# Nanobody substitutions against a bacterial acetyltransferase

The target is a bacterial GNAT family N-acetyltransferase.

Target sequence: MDAQVTHQARPGGGLFCIEEGGKRVAEMTYRRLGESHILIDHTFVDPALRGRGVARQLLDAAVAWARASRTRVSASCSYVVTQFARDPSLRDVQA

Starting nanobody, numbered sequentially rather than by an antibody scheme: QVQLQESGGGLVQAGGSLRLSCAASGSIISKYITTWYRQAPGKQREWVATMLIGGSASYASSVEGRFTLSRDNAKNTVYLQMNSLKPEDTAVYYCNLFRHRGDYWGQGTQVTVSS

Predicted structure:
């Protein structure tokens, strides 16, 4: 349970990822739609890691960062769209 | 099916102006969020400006006050008016249209600002 999520911010977007042995095994990417607004547009988890809550780990990191930076979040990838629909605790970051 | 053509780039002296165009075919541009990004050689792509579906616009702090988005629905085109250009605005500028799972990019147009 020690997979650590890394955030790589870029001027036009960024990503949250998990790497093992120098390989990226999970990532959630976003691009900027405004100074305080992002779109999460891609979620990938290595099939070998399915069922372990890894996608939620990525989302939780993204949401924590969005809250801390007063950023609103939109989603187009199916995982995050579903989580936003199902989990009222995420409403505060939704754009 | 949706295709974008950026145009209007070129070489201009610092302090000058250019107007970039993002013309769409295969769909109505006003159905999409339109975003301009730029990428200078050896640098990461950066966000420049966004026009939301309702027409409101926002800008990166580095360009606010100098760049203005507008849309011409009859020509199915979004424009980026770039005034008071600086050498650091030199980049390839890319237009993106986004709505739900529709995510379309143009090929980019080069802007070079000489001192």
């Amino acid at each position: 349970m020690d997979a650590q999520v890394t955030h790589q911010a870029r001027p036009g977007g960024g990503l949250f990822c998990i790497e093992e042995g120098g390989k990226r095994v999970a990532e959630m990417t976003y691009r900027r739609l405004g100074e305080s607004h992002i779109l999460i547009d891609h979620t990938f988890v290595d099939p070998a890691l399915r069922g372990r809550g890894v996608a939620r780990q990525l989302l939780d990191a993204a949401v924590a960062w969005a809250r801390a930076s007063r950023t609103r979040v939109s989603a187009s990838c199916s995982y995050v769209v579903t989580q936003f629909a199902r989990d009222p605790s995420l409403r505060d970051v939704q754009a | 099916q949706v295709q974008l053509q950026e145009s209007g780039g070129g070489l201009v002296q610092a302090g000058g102006s250019l107007r970039l165009s993002c013309a769409a075919s295969g769909s109505i541009i006003s159905k999409y969020i339109t975003t301009w990004y730029r990428q200078a050689p050896g640098k990461q792509r950066e966000w420049v400006a966004t026009m939301l579906i309702g027409g409101s616009a926002s800008y990166a702090s580095s360009v606010e006050g100098r760049f203005t988005l507008s849309r011409d629905n009859a020509k199915n085109t979004v424009y980026l008016q770039m005034n008071s250009l600086k050498p650091e605005d030199t980049a390839v500028y890319y237009c993106n249209l986004f709505r739900h799972r529709g995510d379309y990019w143009g090929q980019g147009t080069q802007v070079t600002v000489s001192s």

Every structure and change in binding described here is computed, not measured.

## 1. T35G

Binder T35, in CDR1, grazes target R32 and L33. Would you expect T35G to loosen the starting design's hold?

Yes, the predicted hold loosens sharply, and no reliable pose emerges. Glycine may leave a gap or make the local backbone too flexible. The starting design remains the reference.

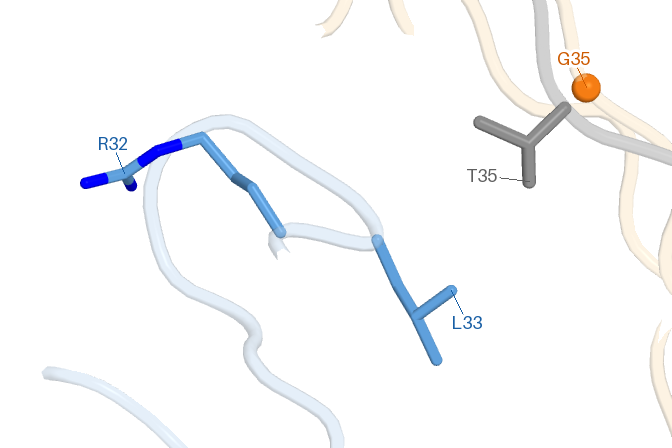
T35G overlaid on the earlier pose near target R32 and L33, with the old side chain gray, the new orange and target residues blue. In every panel, a dashed line is a polar contact in that particular model; a bond that most other predictions lack is treated as absent in the text.

## 2. I33S

Binder I33, also in CDR1, lightly touches target L33. What is the expected binding outcome of I33S?

Probably greatly diminished binding. The model cannot place this mutant confidently, perhaps because serine is too small to cover the target's leucine.

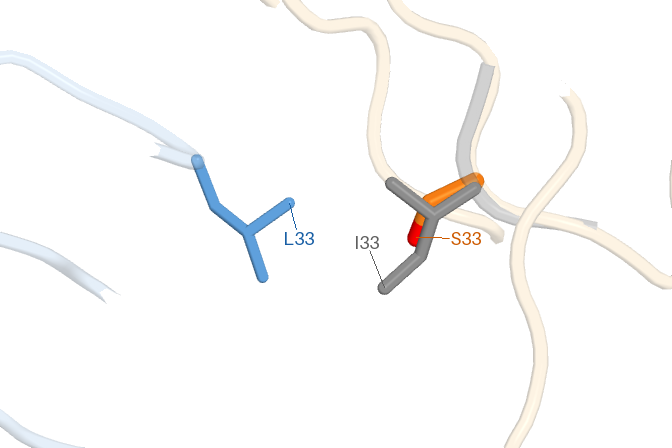
I33S overlaid on the earlier pose near target L33.

## 3. S58D

Binder S58, in CDR2, brushes target L33 and G34. Should S58D be considered a gain-of-binding mutant?

Yes, it is predicted to gain binding and becomes the reference. Aspartate hydrogen-bonds to the backbone of target E35, which may outweigh the loss of a hydrogen bond between binder Y37 and target R31.

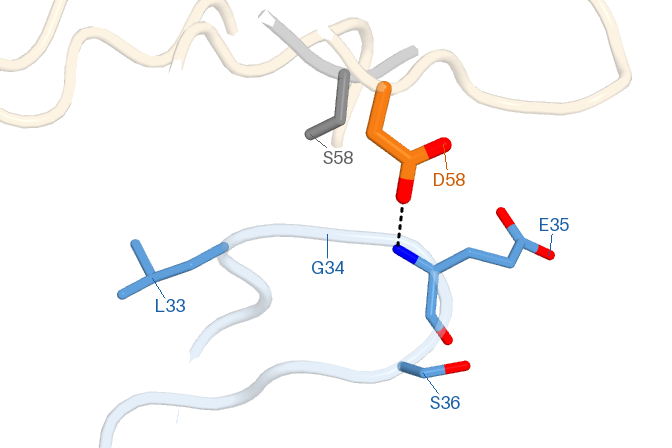
S58D beside target L33, G34, E35 and S36.

## 4. H100L

Binder H100, in CDR3, has no consistent target contact. Is H100L predicted to be a help, a hindrance or neither?

Neither, really. Leucine only skims target A75 and S76, probably burying too little surface to matter. The reference keeps H100.

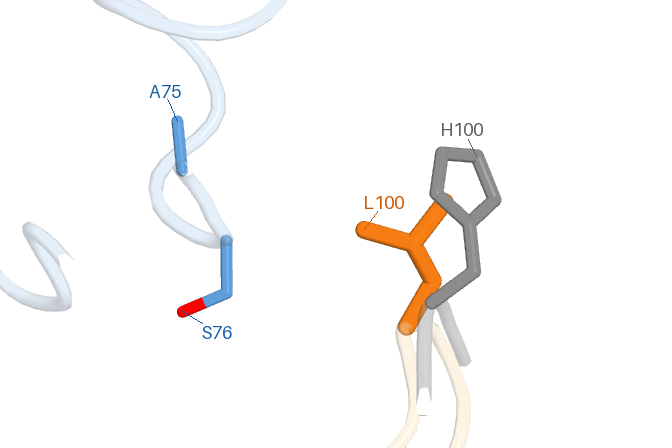
H100L beside target A75 and S76.

## 5. T35I/D58S/N96G

Binder T35 grazes target R32 and L33, D58 bonds to the target's E35 backbone, and N96, in CDR3, brushes target R31. Is predicted binding worse or better with T35I/D58S/N96G?

Much worse, with no dependable pose. Three polar side chains change at once, so none can be singled out.

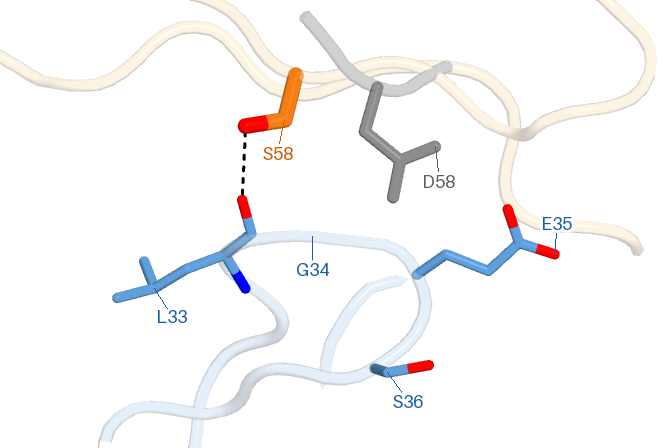
D58S beside target L33, G34, E35 and S36.

## 6. I33H

Binder I33 now lightly touches target L33 and H37. Would you expect I33H to loosen the hold?

Yes, the modelled hold loosens, and the reference stands. Histidine makes no lasting target contact in this mutant, so losing isoleucine's light touches may explain the drop.

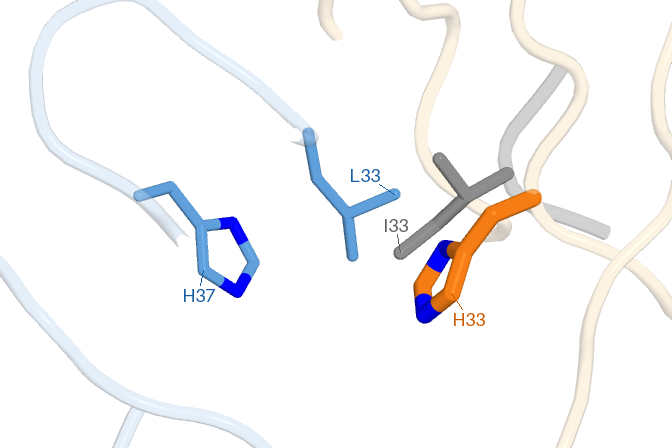
I33H beside target L33 and H37.

## 7. T35D

Binder T35 still grazes target R32 and L33. What is the expected binding outcome of T35D?

Probably far weaker binding, and the pose is uncertain. Having an arginine nearby does not make aspartate suitable. Together with T35G, this suggests that the site depends on threonine's small, neutral, branched side chain.

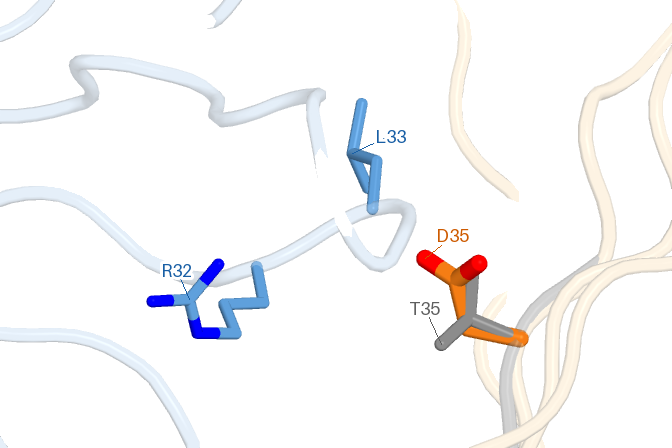
T35D overlaid on the earlier pose near target R32 and L33.

## 8. D58L/N96H/F98S

Binder D58 bonds to the target's E35 backbone, N96 brushes target R31, and F98, in CDR3, rests against target L39 and S76. Should D58L/N96H/F98S be considered a gain-of-binding mutant?

No, the predicted loss is large, and no trustworthy pose remains. Leucine cannot form aspartate's hydrogen bond and serine offers little packing surface, but the three effects cannot be separated.

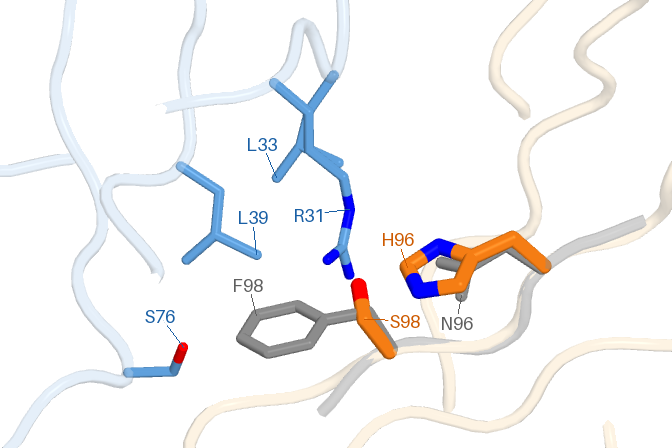
F98S and N96H overlaid on the earlier pose near target R31, L33, L39 and S76.

## 9. D58S/F98I/R99Q

Binder D58 bonds to the target's E35 backbone and F98 lies against target L39 and S76, while R99, in CDR3, has no regular contact. What is your verdict on D58S/F98I/R99Q: help, hindrance or neither?

A predicted hindrance, so the reference stays. S58 only brushes target L33 and G34, I98 packs against target L39, and Q99 skims target S76. Binder S61 gains a backbone hydrogen bond with target E35. The lost aspartate bond and reduced packing may contribute, though neither is isolated.

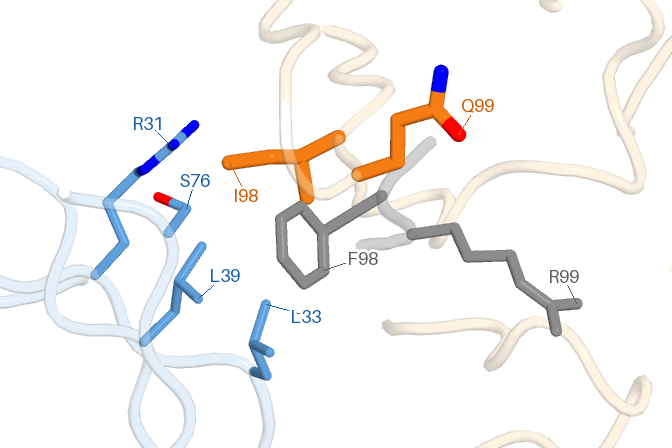
F98I and R99Q beside target R31, L33, L39 and S76.

## 10. F98Y

Binder F98 rests against target L39 and S76. Is predicted binding worse or better with F98Y?

Neither; it is about unchanged, and F98 stays. Tyrosine covers the same two residues, and its hydroxyl appears to add nothing useful.

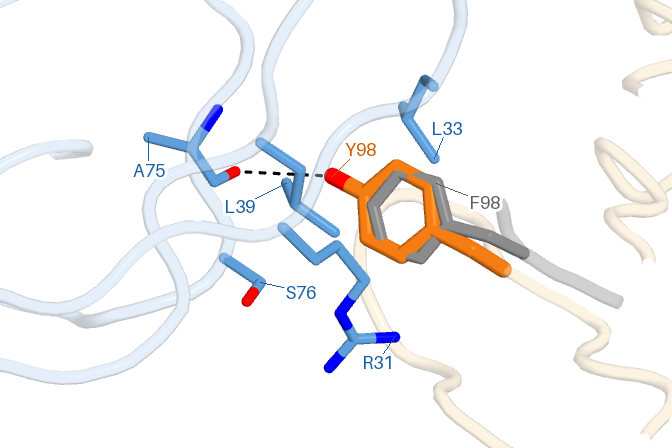
F98Y beside target R31, L33, L39, A75 and S76.

## 11. I33K/F98I/D103W

Binder I33 grazes target L33 and H37, F98 meets target L39 and S76, and D103, in CDR3, forms a salt bridge with target R31. Would you expect I33K/F98I/D103W to loosen the hold?

Yes, the predicted hold loosens greatly, and the model finds no convincing pose. Tryptophan cannot form the salt bridge, and lysine brings charge toward a leucine. Either could matter.

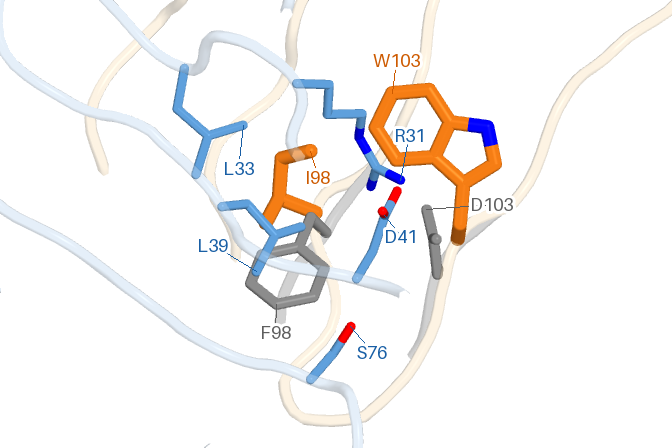
D103W and F98I overlaid on the earlier pose near target R31, L33, L39, D41 and S76.

## 12. D103P

Binder D103 pairs its negative charge with target R31. What is the expected binding outcome of D103P?

Probably much diminished binding, with no reliable pose. This single substitution points to the importance of the salt bridge, although proline could also distort CDR3.

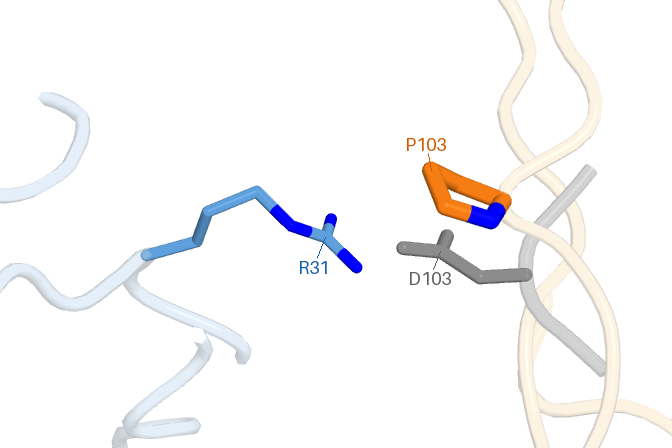
D103P beside target R31.

## 13. A57T/F98I/R99N

Binder A57, in CDR2, and R99 have no persistent target contacts, while F98 lies against target L39 and S76. Should A57T/F98I/R99N be considered a gain-of-binding mutant?

Yes, it gains predicted binding, and all three substitutions enter the reference. I98 packs against target L39, while T57 and N99 make no consistent contact. Binder S61 gains a backbone hydrogen bond with target E35, but that bond and I98 also appear in the unfavorable mutant 9. The contacts do not explain the gain.

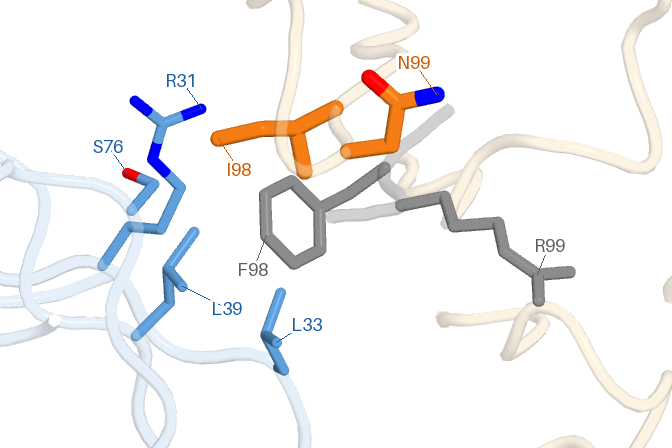
F98I and R99N beside target R31, L33, L39 and S76.

## 14. D58S

In the new reference, binder D58 still bonds to the target's E35 backbone. Is D58S predicted to be a help, a hindrance or neither?

Neither, really, and D58 is retained. Serine hydrogen-bonds to the backbone of target L33 instead, which may compensate. Aspartate's earlier advantage seems to depend on the rest of the binder.

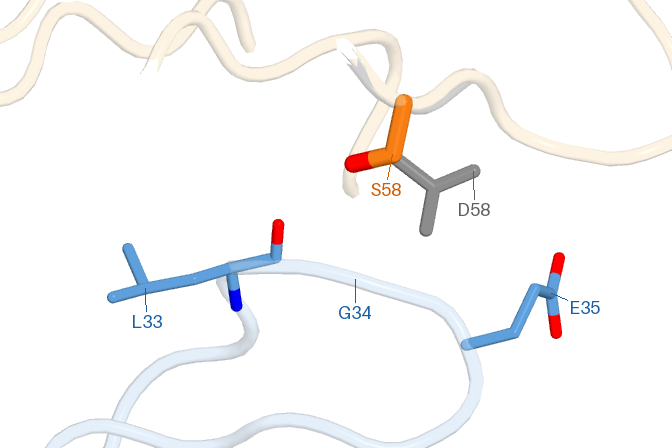
D58S beside target L33, G34 and E35.

## 15. I33H

Binder I33 now packs against target L33. Is predicted binding worse or better with I33H in this background?

Better, and this mutant becomes the reference. Histidine keeps the packing against target L33, and binder D58 gains contact with target G34. The same substitution is unfavorable in mutant 6, so A57T/F98I/R99N may shift the fit enough for the ring to engage.

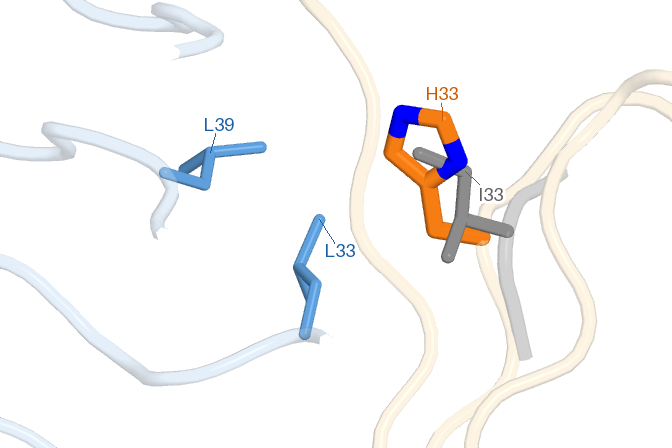
I33H beside target L33 and L39.

## 16. D58F

Binder D58 sits against target G34 and bonds to the target's E35 backbone. Would you expect D58F to loosen the hold?

Yes, the computed hold loosens sharply, leaving no confident placement. Phenylalanine's ring cannot replace that hydrogen bond and is probably too bulky so close to the target backbone.

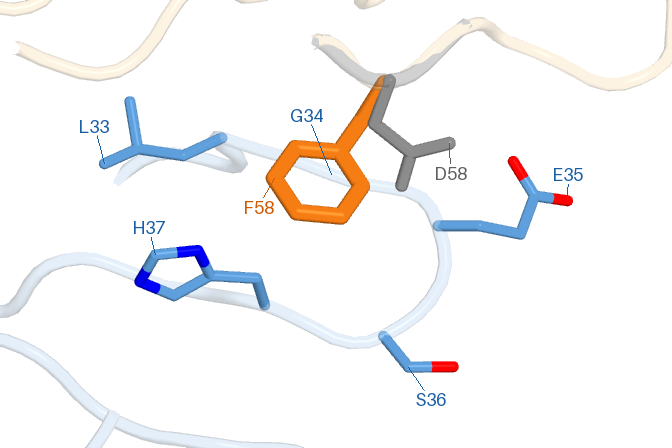
D58F overlaid on the earlier pose near target L33, G34, E35, S36 and H37.

## 17. N96R

Binder N96 now hydrogen-bonds to target R31. What is the expected binding outcome of N96R?

Probably far poorer binding, again without a dependable pose. A long, positive side chain likely crowds and repels the target's arginine. The reference keeps N96.

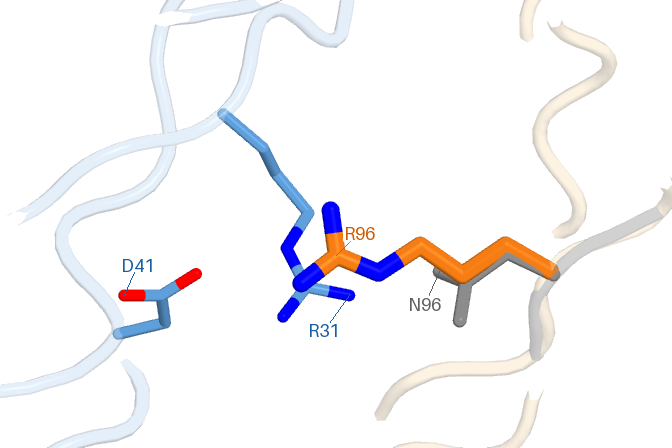
N96R overlaid on the earlier pose near target R31 and D41.

## The resulting design

Mutant 15 is the best overall, carrying I33H/A57T/S58D/F98I/R99N. Its interface is confidently modelled, and its predicted binding is far better than the starting design's.

Final sequence: QVQLQESGGGLVQAGGSLRLSCAASGSIISKYHTTWYRQAPGKQREWVATMLIGGSTDYASSVEGRFTLSRDNAKNTVYLQMNSLKPEDTAVYYCNLINHRGDYWGQGTQVTVSS

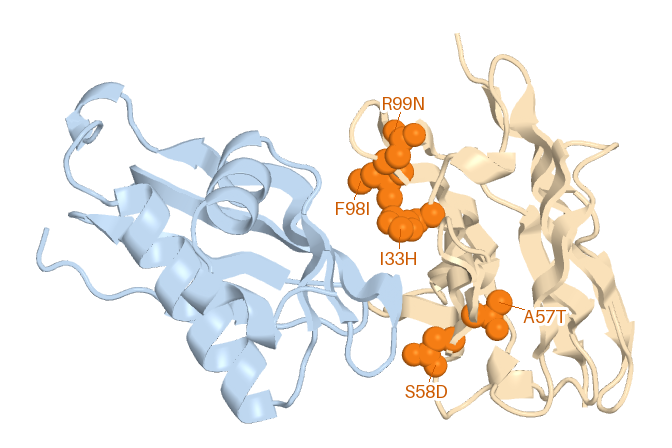
The final complex, with the target pale blue, the binder pale orange and side chains that differ from the start as orange spheres.

## What this target wants from a binder

The predictions favor a binder that follows the target from R31 to E35. Target R31 takes a salt bridge from binder D103 and a hydrogen bond from N96, suggesting an acidic side chain at 103 and a small, neutral, polar one at 96. Binder Y37, T50 and D58 hydrogen-bond to the backbone of target R32, L33 and E35, respectively. Position 58 suits a small hydrogen-bonding residue, with aspartate matching or beating serine.

Packing complements these bonds. Binder position 98 covers target L39 and S76, accepting phenylalanine, tyrosine or, alongside other substitutions, isoleucine. Position 33 needs enough bulk to meet target L33, with histidine preferred only after A57T/F98I/R99N. Binder L52 rests against target H37. Framework residues Q44 to W47 engage the target's R10–G12 loop, and W47 also lies along target R32 to E35, although no mutant tests these residues.

In the binder, the predictions favor keeping T35 and avoiding serine at 33, a bulky hydrophobic residue at 58, positive charge at 96 and loss of the aspartate at 103.